User: The target is a NIPSNAP domain-containing protein from Gemmatimonadota.

Target sequence: MKTIHTSLAACLVIAAASGITETAGAQASTRAYREGSVIQVSYIRTKPGMFDRYMQYLDGPYKTNLEAQKAAGIVLDYGIYASDPRTPTDHDILLTVVYKNWGALDNLADRSDAIVNRALQSTPEQRAQQFIDRGAMRESLGSRTYQQLLLK

Starting minibinder: QEERRREQEEAILERLEKMYKKFKKDGKDSEKAKKAYKLYKLVEEALKNGGSSRAIFKLFILLNT

All structures and effects here come from computation, not from experiment.

Quick sanity check on T to I at binder position 65: gain, loss, or wash?

Reply: A predicted loss, so the starting design remains the running best. T65 rests against the target's L95, and its backbone hydrogen-bonds to R134 and R138. The candidate cannot be placed reliably, so its contacts offer no explanation.

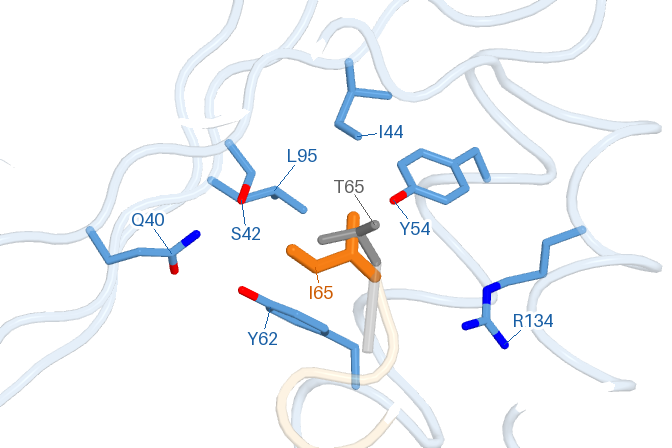
T to I at position 65, with the old side chain gray, the new one orange, and target residues including L95 and R134 blue. Each close-up shows one of several predicted models, with close polar atoms joined by dashes; a bond that most other predictions lack is treated as absent in the text.

User: I'd welcome your opinion on whether E to D at 31 with K to A at 35 pushes affinity up or down.

Reply: Up, by prediction, and this becomes the running best. E31 has no steady partner, whereas D31 forms a salt bridge with the target's K47. K35 pairs with the target's E139 but sits near the like-charged K47; A35 instead nestles against F131 and I132. Relieved repulsion and better packing may both help, but neither change is tested alone.

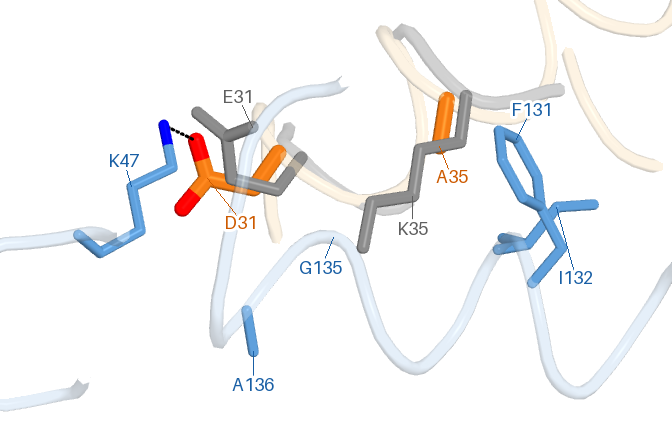
E to D at 31 and K to A at 35, near target K47, F131 and I132, with the old binder overlaid on the new pose.

User: With K to V at 34 and F to D at 60, is the binder a weaker or stronger partner?

Reply: Much weaker, the predictions suggest, with no reliable placement. K34 merely sits near the target's K47, but F60 fills a largely nonpolar site formed by Q69, L108, A109, S112 and V116. Putting a charge there is the likelier culprit, though the changes come together.

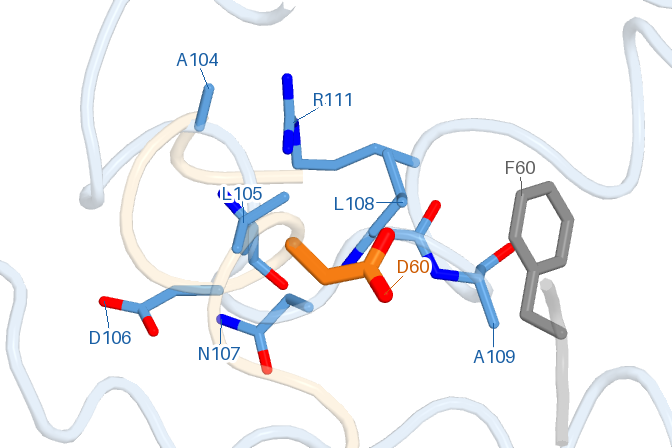
F to D at 60, overlaid on the earlier pose near target L108 and A109.

User: What do K to F at 32 and N to L at 64 do to binding?

Reply: Nothing notable; predicted binding holds steady, though the pose shifts. F32 gives up the salt bridge to the target's D133 and adds contact with A136. L64 loses side-chain hydrogen bonds but still lies against the target's Y62 and N65. Nonpolar contact may offset the polar losses. Neither change is kept.

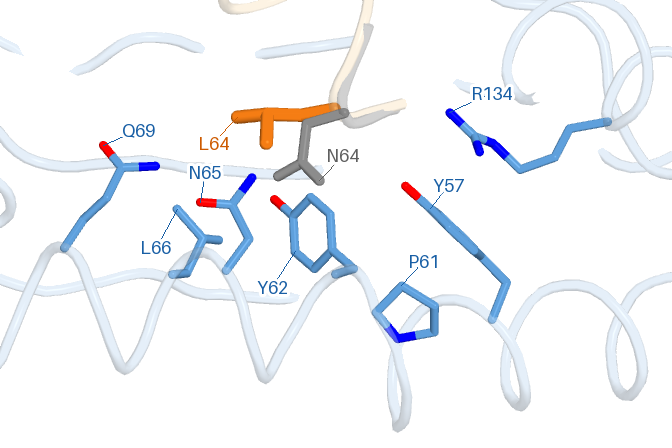
N to L at 64, near target Y57, Y62 and N65.

User: R to Y at 15 with I to V at 56: gain, loss, or wash?

Reply: A computed wash, so neither carries forward. Y15 keeps arginine's contact with the target's E125, hydrogen-bonds to its backbone and reaches A128, while the binder's K38 loses its salt bridge to E139. Either residue at 56 only grazes the target's A109.

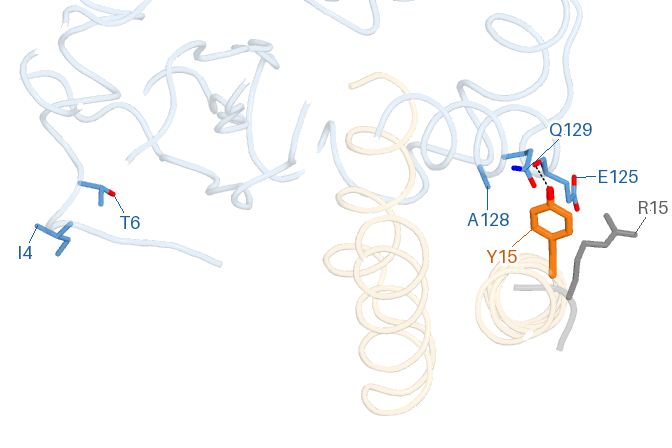
R to Y at 15, near target E125, A128 and Q129.

User: Does Q to H at 8 push affinity up or down?

Reply: Neither direction in the model, and it is not kept. The pose shifts, but neither side chain finds a steady target partner.

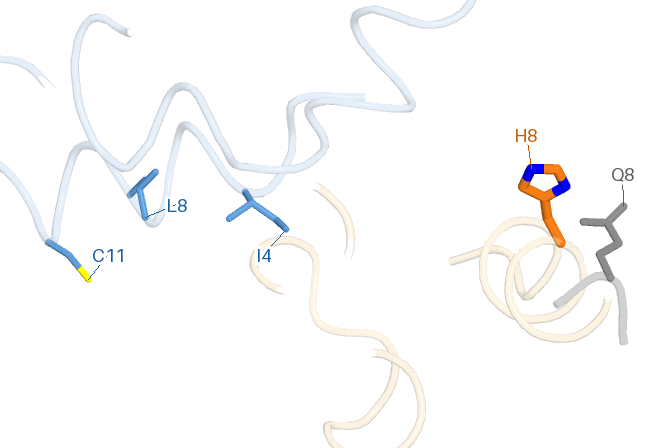
Q to H at 8, near target I4, L8 and C11.

User: Is the candidate with Q to V at 8 a weaker or stronger partner?

Reply: Neither, as predicted, so Q8 stays. V8 and the binder's I12 both pick up contact with the target's P124, but this small nonpolar patch seems to add little.

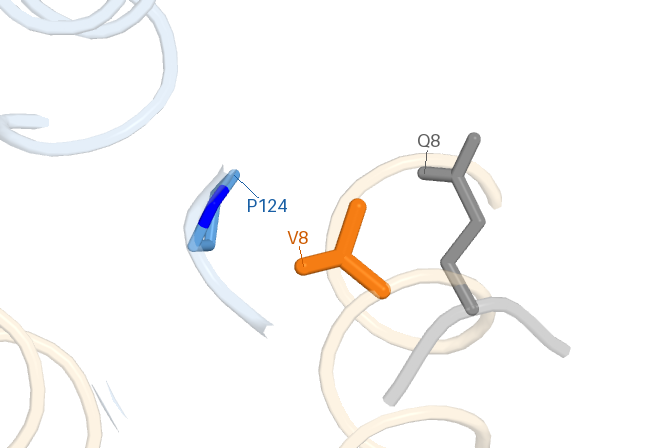
Q to V at 8, near target P124, with the old binder overlaid on the new pose.

User: What does N to M at 64 do to binding?

Reply: It strengthens predicted binding and joins the running best. Asparagine's side-chain hydrogen bonds to the target's Y57 and N65 go, while the backbone bond to Y57 and contact with Y62 remain. Methionine also reaches L66, which leucine in the earlier paired change does not. A longer, flexible nonpolar chain may therefore fit this site better.

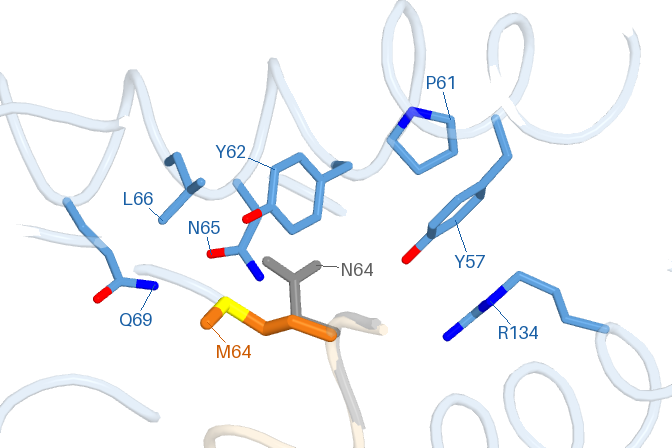
N to M at 64, near target Y57, Y62, N65 and L66.

User: Quick check on S to Q at 53: gain, loss, or wash?

Reply: An expected wash, and S53 stays. Serine hydrogen-bonds to the backbone of the target's N107, while glutamine only brushes that residue. The bond appears dispensable.

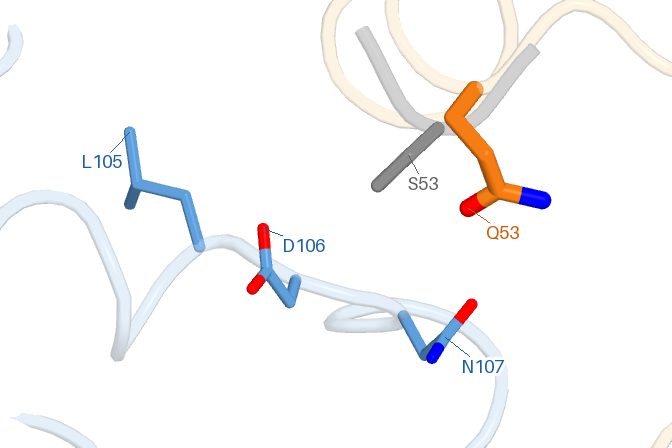
S to Q at 53, near target D106 and N107.

User: In your opinion, does K to H at 38 move affinity up or down?

Reply: Down, computationally, so K38 stays. Lysine forms a salt bridge with the target's E139 and a hydrogen bond to the S140 backbone. The shorter, mostly neutral histidine makes neither. Other candidates lose the salt bridge without penalty, so the cost may lie in losing both, or in contacts that the binder's L39 and F60 also shed.

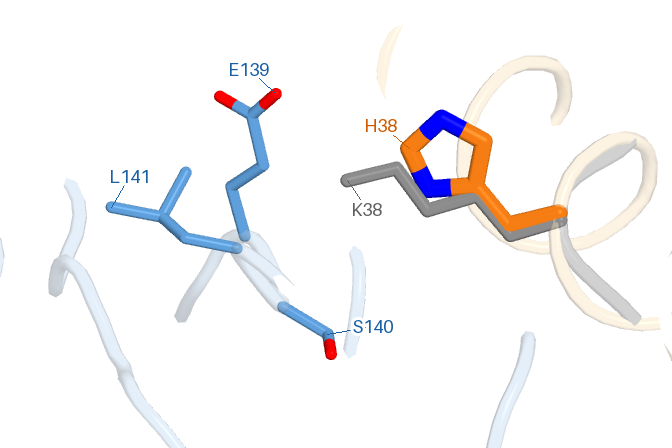
K to H at 38, near target E139 and S140.

User: Does L to I at 62 make a weaker or stronger partner?

Reply: Apparently neither, in the predictions, and L62 stays. Both similarly sized nonpolar residues lean on the target's F131. Isoleucine adds S143, while the binder's K38 and T65 give up some contacts.

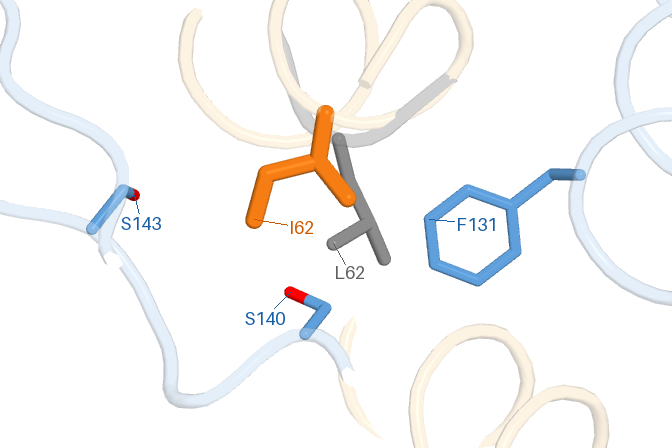
L to I at 62, near target F131 and S143.

User: What do I to T at 61 and T to I at 65 do to binding?

Reply: They weaken modelled binding and are dropped. T61 trades packing against the target's Q40 for a hydrogen bond. I65 keeps the backbone bonds to R134 and R138, loses the one to Y54, and gains contact with S42, L95 and F131. Meanwhile the binder's F60 pulls away from Q69, L108 and S112. That loosening may outweigh the gains, though it cannot be assigned to either change.

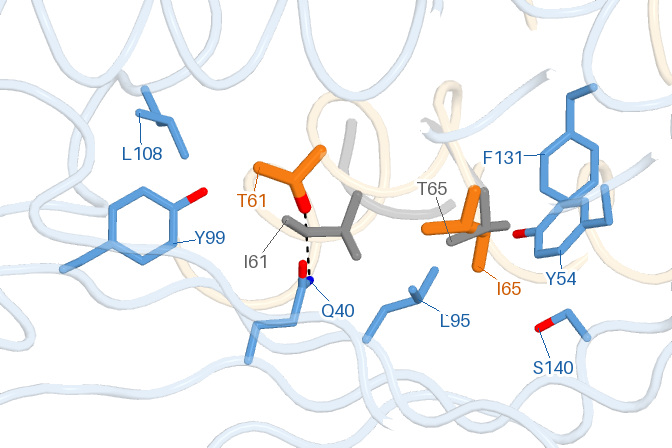
I to T at 61 and T to I at 65, near target Q40, Y54, L95 and F131.

User: L to A at 16: gain, loss, or wash?

Reply: A large predicted gain, giving a new running best. Both residues hardly reach the target's I132, so direct contact does not explain it. Elsewhere, the binder's Q8 and I12 gain contact with P124, and I12 with A128, while K32 loses its salt bridge to D133. The smaller residue may let the first helix settle more closely.

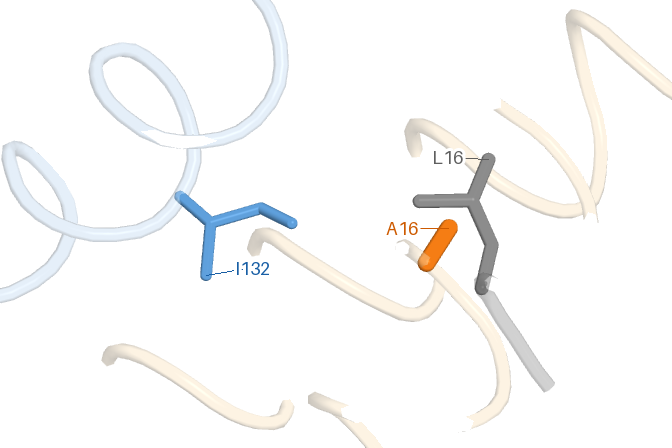
L to A at 16, near target I132.

User: Would Q to W at 8 send affinity up or down?

Reply: Neither way, the model suggests, so it is not kept. Q8 now lies against the target's P124, and the much larger tryptophan finds no additional partner.

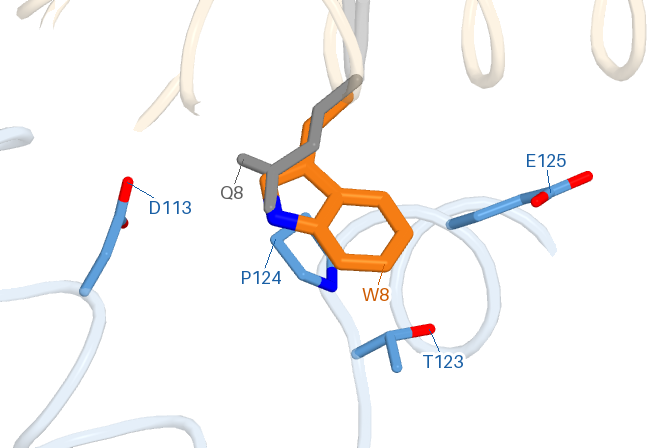
Q to W at 8, near target P124 and E125.

User: Is the candidate with K to N at 32 a weaker or stronger partner?

Reply: Far weaker, by prediction, so K32 stays. Lysine lies along the target's D133 and G135; asparagine leaves both, touching I132 and hydrogen-bonding to the A136 backbone. Phenylalanine, in its paired change, keeps the D133 contact with no overall loss, so reach may matter more here than charge.

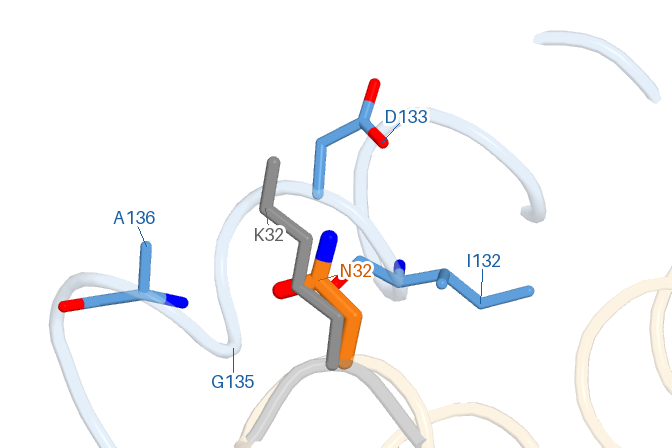
K to N at 32, near target I132, D133, G135 and A136.

User: What does L to E at 63 do to binding?

Reply: It greatly weakens predicted binding and is discarded. The backbone bond to the target's R134 survives, but leucine's contact with A128 disappears. A carboxylate probably pays heavily for shedding water beside this nonpolar surface.

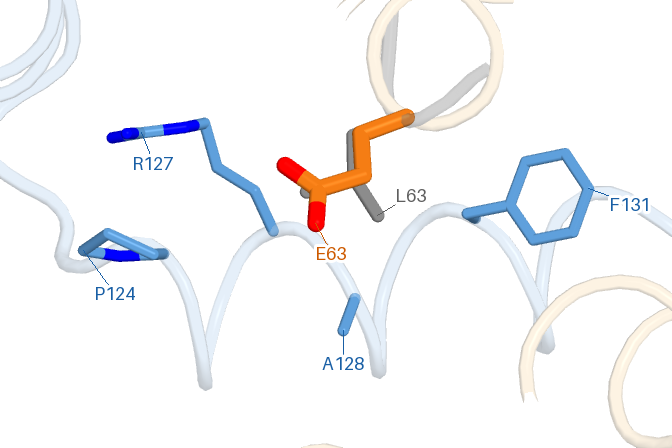
L to E at 63, near target A128 and F131.

User: Quick sanity check on D to E at 31: gain, loss, or wash?

Reply: A modelled wash, so D31 stays. Both acids form the salt bridge with the target's K47, though the longer glutamate also approaches the like-charged E139. This hints that alanine at 35 matters more in the earlier pair, although the design has since changed.

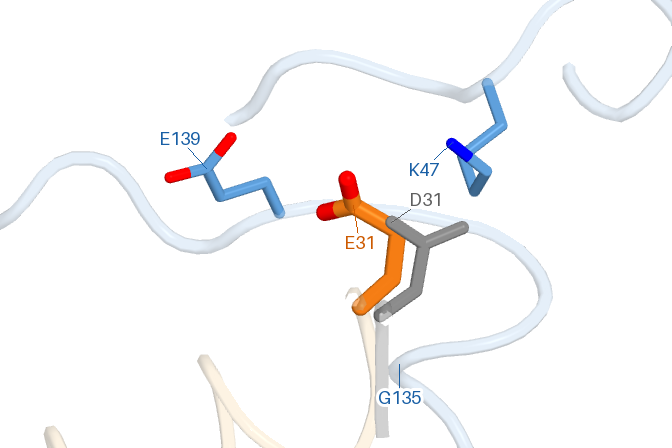
D to E at 31, near target K47 and E139.

User: Which design is best overall, and what does this target want?

Reply: The best carries L to A at 16, E to D at 31, K to A at 35 and N to M at 64. It is predicted to bind far better than the start, with a confidently modelled interface.

Final sequence: QEERRREQEEAILERAEKMYKKFKKDGKDSDKAKAAYKLYKLVEEALKNGGSSRAIFKLFILLMT

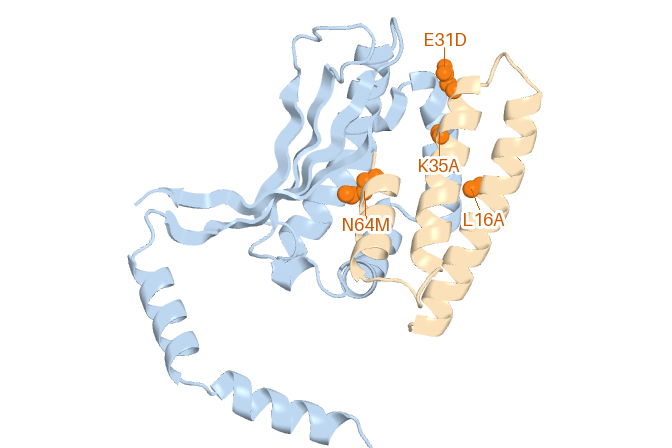
The final complex, with the target pale blue, the binder pale orange and the changed side chains as orange spheres.

The predictions favor a nonpolar core on the binder's third helix. Aromatic F57 sits against the target's Y99, L105 and L108, with F60 against L108, A109 and V116. Aliphatic residues at binder positions 62 and 63 meet F131 and A128, and methionine at 64 reaches Y62 and L66. The backbone from 63 to 65 hydrogen-bonds to the target's Y57, R134 and R138.

On the other helices, they favor alanine at 16 and 35, with the binder's I12, M19 and L39 covering the target helix from P124 to I132. Around that patch, they favor an acid at 31 facing K47, a long side chain at 32 along D133, and lysine at 38 by E139 and S140. Binder positions 8, 15, 53 and 56 look tolerant of the changes tried.

They disfavor acid at 63 and probably at 60, asparagine at 32, histidine at 38, and isoleucine at 65 in both settings tried.